The site on this target poses a mixed chemical problem: its strands offer exposed backbone groups, and their greasy side chains alternate with polar and charged ones. The target is a gamma-butyrobetaine hydroxylase-like N-terminal domain-containing protein from Ignavibacteriota, and the binder is a nanobody. Nothing here is measured in a lab; structures and outcomes are all computed predictions.

Target sequence: MKPVQIRVIDKKKLFIKWDDETESEIGLEKLRKRCPCATCLAEREKQSKSYIPILNENEVKIININQVGNYAITVTWKDGHNTGIYEYPFLKKLADEK

Starting nanobody: QVQLAESGGGLVQAGGSLRLSCAASGRTSSIRNMGWFRQAPGKERDFVAGITLNGGRKYYADSVKGRFTITRDNYKNTLYLQMDSLKPEDTAVYYCKGLGYDSSEEVWNFVWGQGTLVTVSS

Predicted structure:
Amino acid sequence: MKPVQIRVIDKKKLFIKWDDETESEIGLEKLRKRCPCATCLAEREKQSKSYIPILNENEVKIININQVGNYAITVTWKDGHNTGIYEYPFLKKLADEK
Amino acid sequence: QVQLAESGGGLVQAGGSLRLSCAASGRTSSIRNMGWFRQAPGKERDFVAGITLNGGRKYYADSVKGRFTITRDNYKNTLYLQMDSLKPEDTAVYYCKGLGYDSSEEVWNFVWGQGTLVTVSS
Repeated sequence: MKPVQIRVIDKKKLFIKWDDETESEIGLEKLRKRCPCATCLAEREKQSKSYIPILNENEVKIININQVGNYAITVTWKDGHNTGIYEYPFLKKLADEK
Repeated sequence: QVQLAESGGGLVQAGGSLRLSCAASGRTSSIRNMGWFRQAPGKERDFVAGITLNGGRKYYADSVKGRFTITRDNYKNTLYLQMDSLKPEDTAVYYCKGLGYDSSEEVWNFVWGQGTLVTVSS
């Protein structure tokens, strides 16, 4: 499945409309905390399971989205972080998690 | 708010060349990265090539590397695909795809053109 529309809702959620007419929502904090870039993955591997990251406003505000091929998007955050490639199955997984 | 229209398709012999164009209209200042896809009969749309807004990065499917060149003219709001050394397996409907951004609504829309047929005869 591929996205047809992506929207920021209430400055708190990423909304995705998929090409199969289904929809997903992902909290912006969760999207940032789960950034799949190598640096963010390595940092999470060092943290305890009970670690609760504190994110500032600039770390959870999206200023741009770009498509990567037909399989992913990149997200540019207001703090300048832009190294995550969010593949569509991963976005769906994040949205489906509690 | 953005519409895409492809042109330049046609019949060409193997080894020949074609240049496809994709003209953007509407709120063209909102367009971000763009790309070309193709669909052969009975197959899914496959990625061919993509380019970022400023032209700084270009991406190609392995099957077209070295033969196809994507370029973008932001002044004319037009995406190009130069196709050289064409093979019969390049026969497909070629689609332009773009990502439009509306800052007032904070929405990104994925937009397709109508397609242009390329036929490569042996």

Numbering runs sequentially along each chain, and residues are the binder's unless marked as the target's. At the start, CDR3 residues E106, W108 and F110 pair backbone to backbone with target V8, I6 and V4. CDR1 residue N33 meets target N66 and Q67, while framework F37 and F47 cover the target loop at G69. Each round is compared with the working design, the best so far.

Round 1 makes the substitutions M34Y in CDR1 and F110Y in CDR3. The variant shows far poorer predicted binding, and its position on the target is uncertain. M34 only grazes target Q67, whereas F110 lies against target P3, V4, I6 and Q67. An added hydroxyl may fit that largely nonpolar patch badly, but either tyrosine could be responsible.

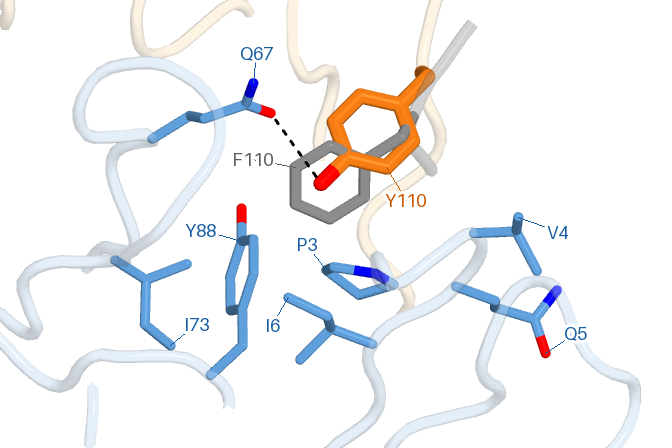
F110Y near target P3, V4, I6 and Q67, with the old side chain gray, the new one orange and target residues blue. Each close-up shows one of several predicted models, with close polar atoms joined by dashes; only those that persist from model to model count as bonds in the text.

Round 2 tries F110D alone. This variant is predicted to be a far worse binder than the working design. No reliable complex emerges. Aspartate removes the ring and offers a charge to target P3, V4 and I6, which probably cannot compensate for the water it must shed.

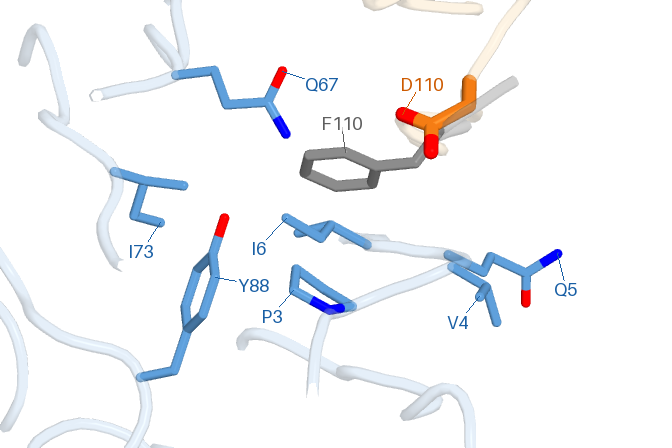
F110D near target P3, V4, I6 and Q67.

Round 3 pairs L99F with E105L in CDR3. The predicted consequence is greatly weakened binding. L99 rests on target I65 and N66, and E105 forms a salt bridge with target R7. Phenylalanine adds bulk and leucine removes the charge, but without a trustworthy placement their effects cannot be separated.

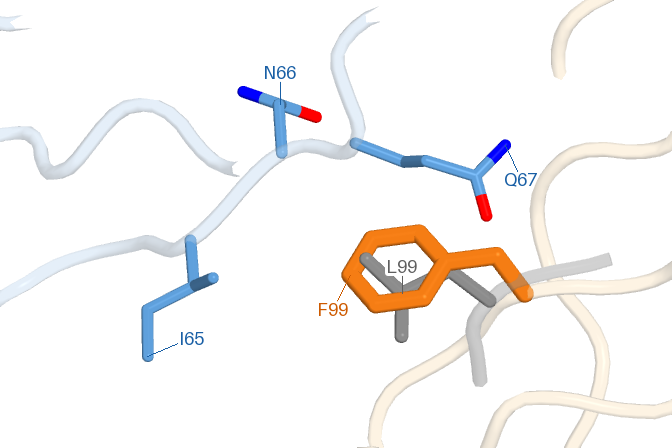
L99F near target I65, N66 and Q67.

Round 4 lengthens a CDR1 amide with N33Q. Following this substitution, the modelled complex is more stable, and the variant becomes the working design. Like asparagine, glutamine lies against target N66 and Q67 and hydrogen-bonds to the latter's backbone. Elsewhere, framework R45 gains a backbone hydrogen bond to target N70, and L99 leaves target I65. The extra methylene may let the binder settle differently while keeping its polar contact.

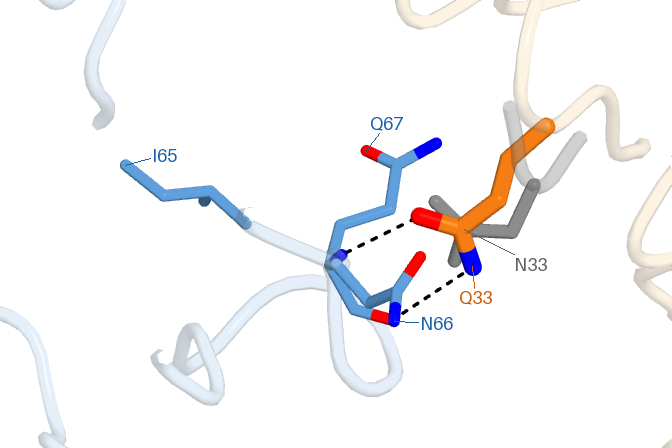
N33Q near target I65, N66 and Q67.

Round 5 combines L99P and N109R in CDR3. We'd expect binding to be far weaker than the working design's. L99 now rests on target N66 and Q67, and N109 hydrogen-bonds to target Q5; the variant finds no dependable arrangement. Proline could distort the loop, or arginine could be repelled by nearby target R7.

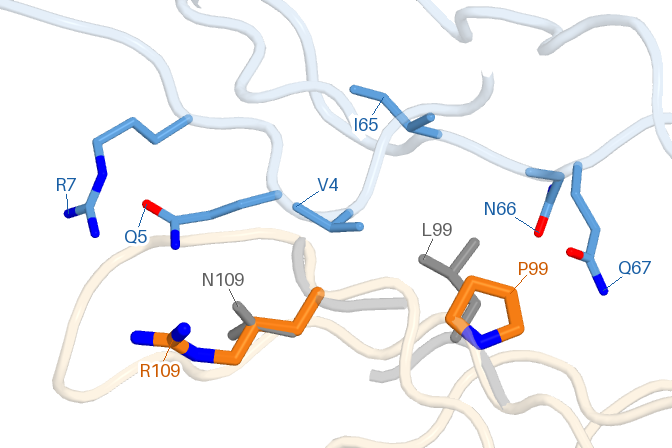
N109R and L99P near target Q5, R7, N66 and Q67.

Round 6 makes E105L and V107N in CDR3. The variant shows much poorer computed binding. Leucine only brushes target R7 and V8, with no salt bridge. N107 keeps valine's contacts with target Q5 and R7 and adds a hydrogen bond to the glutamine, but N109 loses its own bond there, and K97 loses its bond to target N70. A new hydrogen bond can come with losses elsewhere.

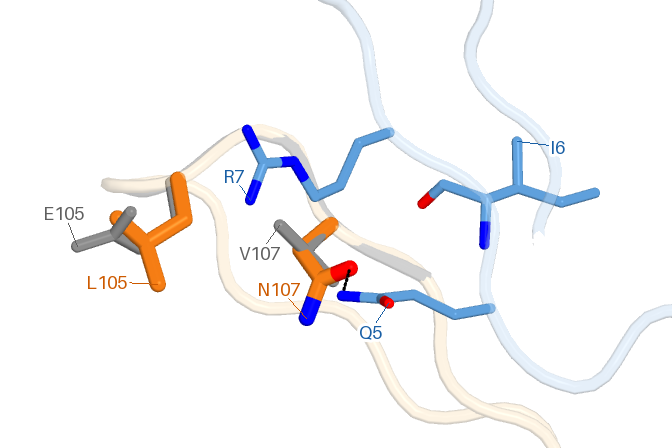
V107N and E105L near target Q5, I6 and R7.

Round 7 tests F110P. It is modelled as a far worse binder than the working design, with no convincing placement. Proline lacks both the ring that covers target P3, V4 and I6 and a backbone NH, so it may disrupt the pairing with target V4 as well as the packing.

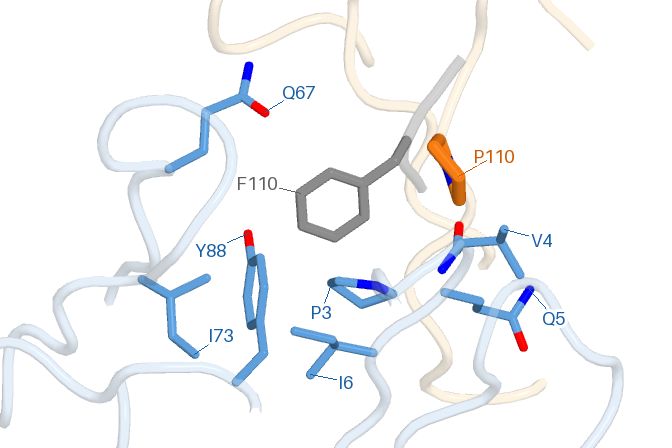
F110P laid onto the earlier design's pose, near target P3, V4 and I6.

Round 8 introduces L99I and G100P in CDR3. The predicted consequence is strengthened binding, and both join Q33 in the working design. Where leucine lies against target N66 and Q67, isoleucine barely reaches the latter. Neither glycine nor proline at 100 makes a lasting contact, and K97 loses its bond to target N70. The contacts do not explain the gain. A branched residue followed by proline might stiffen the loop usefully, though neither is tested alone.

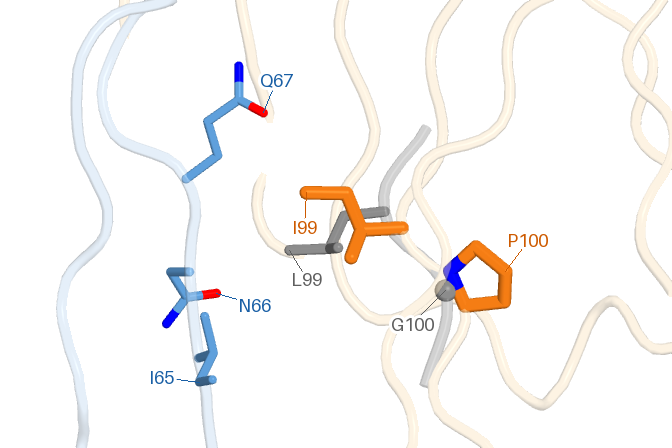
L99I and G100P near target I65, N66 and Q67.

Round 9 reverses a CDR3 charge with E106K. The complex is then predicted to be less stable. Lysine keeps the backbone bond with target V8 but loses glutamate's packing against it, and W108 loses contact with target I62. A positive charge may also be unwelcome near target K11.

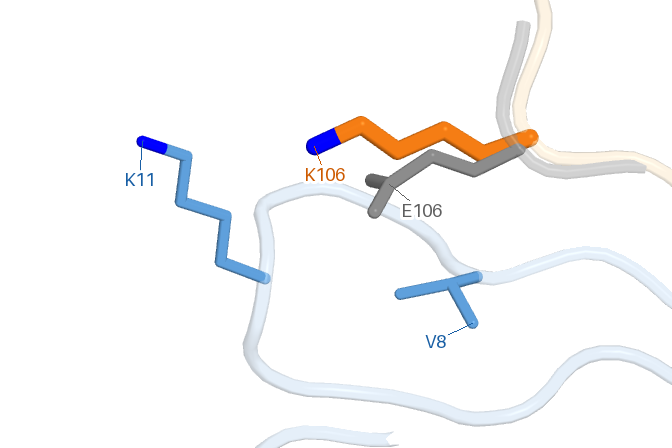
E106K near target V8 and K11.

Round 10 pairs R32Y in CDR1 with E105K. Here we'd expect much weaker binding than the working design's. R32 skims target I63 and N64, while tyrosine makes no steady contact. K105 only grazes target V8, and the salt bridge with target R7 is gone. Like charges plausibly repel here, although R32Y may contribute.

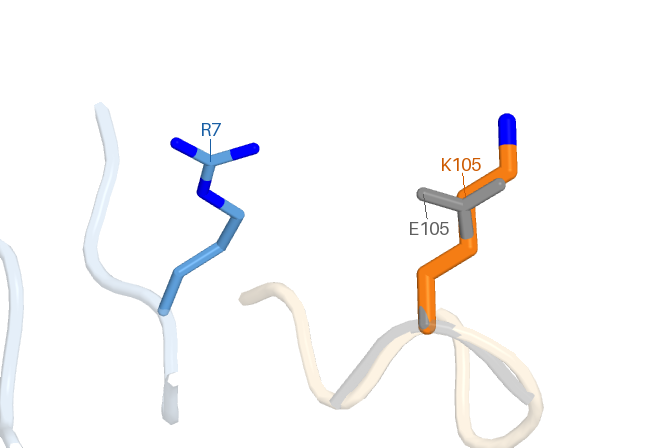
E105K near target R7.

Round 11 makes I99T and E105D. The variant shows far poorer modelled binding. Threonine, like isoleucine, just brushes target Q67. Aspartate keeps the negative charge but hardly reaches target R7 and V8, and forms no salt bridge. This suggests that length matters alongside charge, though threonine could also unsettle the loop.

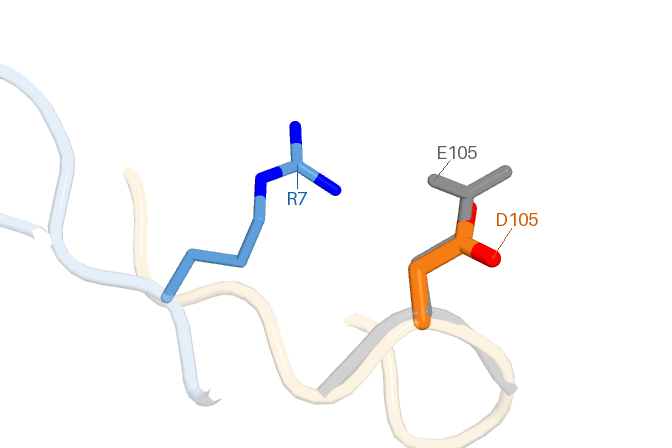
E105D near target R7.

Round 12 tries F110L. The prediction is a far worse binder than the working design, without a dependable position on the target. Leucine is nonpolar and retains a backbone NH, so the patch at target P3, V4, I6 and Q67 seems to need phenylalanine's size and flat shape too.

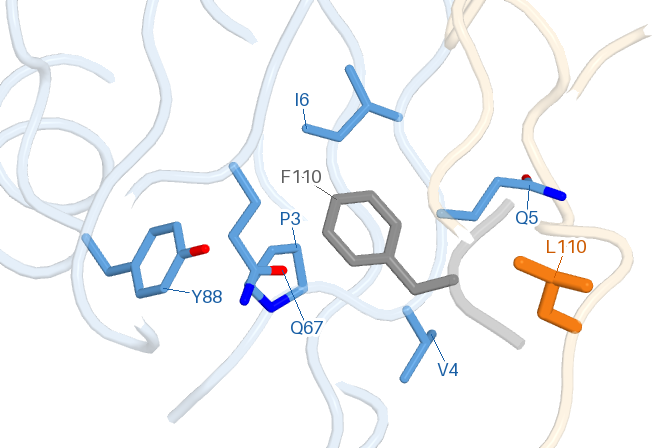
F110L laid onto the earlier design's pose, near target P3, V4, I6 and Q67.

Round 13 combines R32H with K97A in CDR3. The computed consequence is sharply weakened binding. Histidine packs against target N64 and hydrogen-bonds to it, a closer contact than arginine's. K97, however, now lies along target Q67 and hydrogen-bonds to it, and alanine does neither. That loss may outweigh the new contact, but neither substitution is isolated.

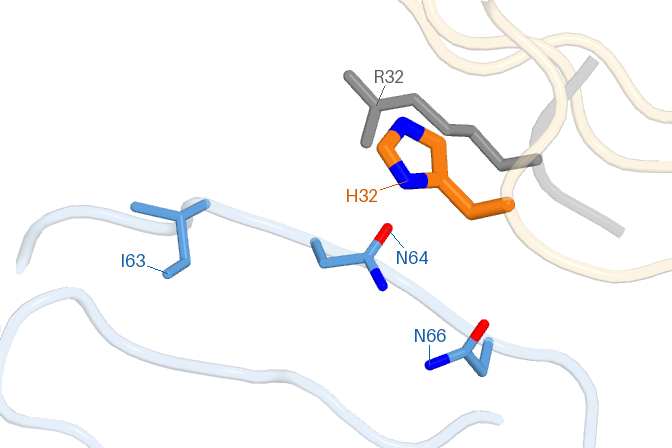
R32H near target I63, N64 and N66.

Round 14 makes Q33L and E106D. Following these, the predicted complex is far less stable. Aspartate keeps both the backbone bond and the packing with target V8. Leucine loses glutamine's hold on target N66 and Q67, including the hydrogen bond, which makes it the likelier cause. New contacts from I99 to target N66 and F110 to target I73 apparently do not compensate.

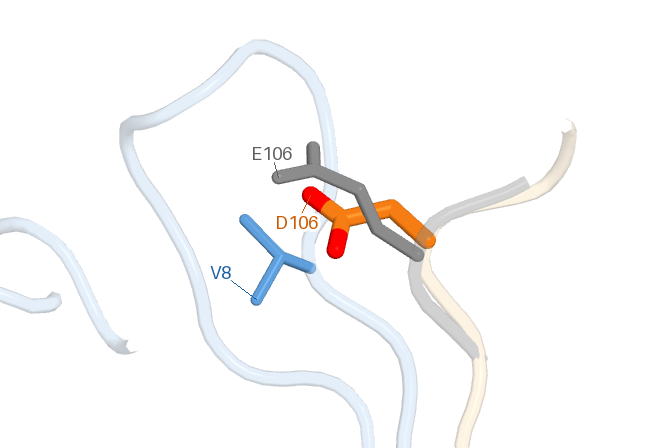
E106D near target V8.

Round 15 pairs E105N with W108D in CDR3. We'd expect binding far below the working design's, and no credible complex forms. Tryptophan spans target I6, I62, N64 and I65, a mostly greasy surface that a small acid is unlikely to suit. Asparagine also removes the charge facing target R7, so both may contribute.

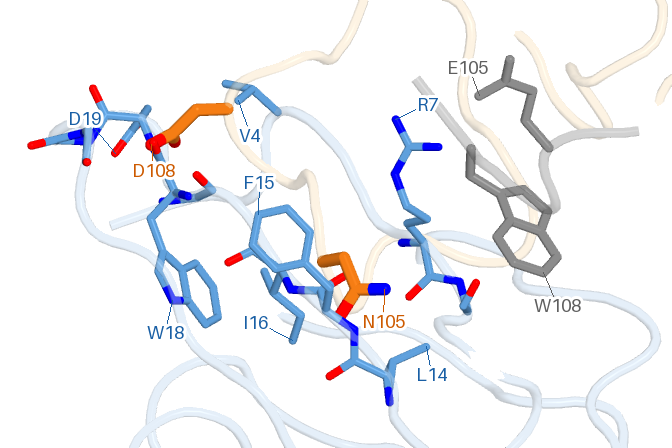
W108D and E105N laid onto the earlier design's pose, with target residues including V4, R7 and V8.

Round 16 tests E105W alone. The variant shows poorer predicted binding. Tryptophan makes only glancing contact with target R7 and V8 in place of the salt bridge. With nothing else substituted, this is the most direct evidence that glutamate helps here.

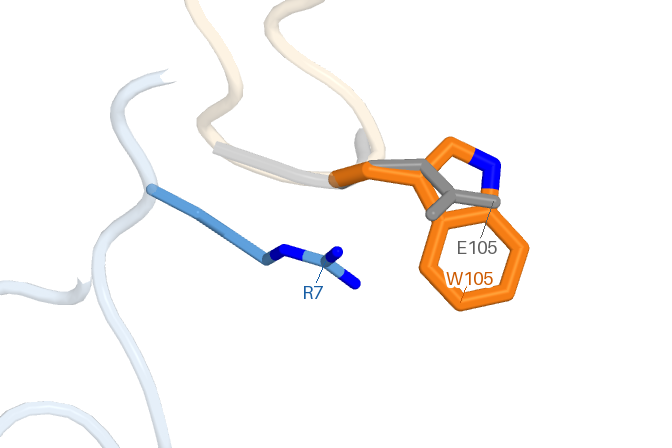
E105W near target R7.

The best design overall comes from round 8 and carries N33Q, L99I and G100P. It is predicted to bind far better than the start, with a confidently modelled interface.

Final sequence: QVQLAESGGGLVQAGGSLRLSCAASGRTSSIRQMGWFRQAPGKERDFVAGITLNGGRKYYADSVKGRFTITRDNYKNTLYLQMDSLKPEDTAVYYCKGIPYDSSEEVWNFVWGQGTLVTVSS

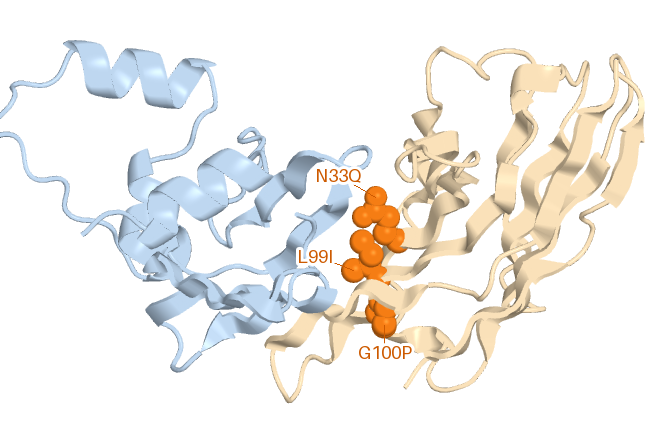
The final complex, with the target pale blue, the binder pale orange and side chains that differ from the start as orange spheres.

The predictions favor a CDR3 that pairs with the backbone of target V4, I6 and V8. They favor phenylalanine at 110 over target P3, V4 and I6, and glutamate at 105 to reach target R7. Tryptophan at 108 covering target I6, I62 and I65 also looks worth keeping, though it is only changed alongside another residue. Around target N66 and Q67, the preference is for long polar side chains: glutamine at 33 and probably lysine at 97. Isoleucine and proline at 99 and 100 are favored as a pair, despite little direct contact. Avoid smaller or charged residues at 110, lysine at 106, and replacements at 105 that give up the salt bridge.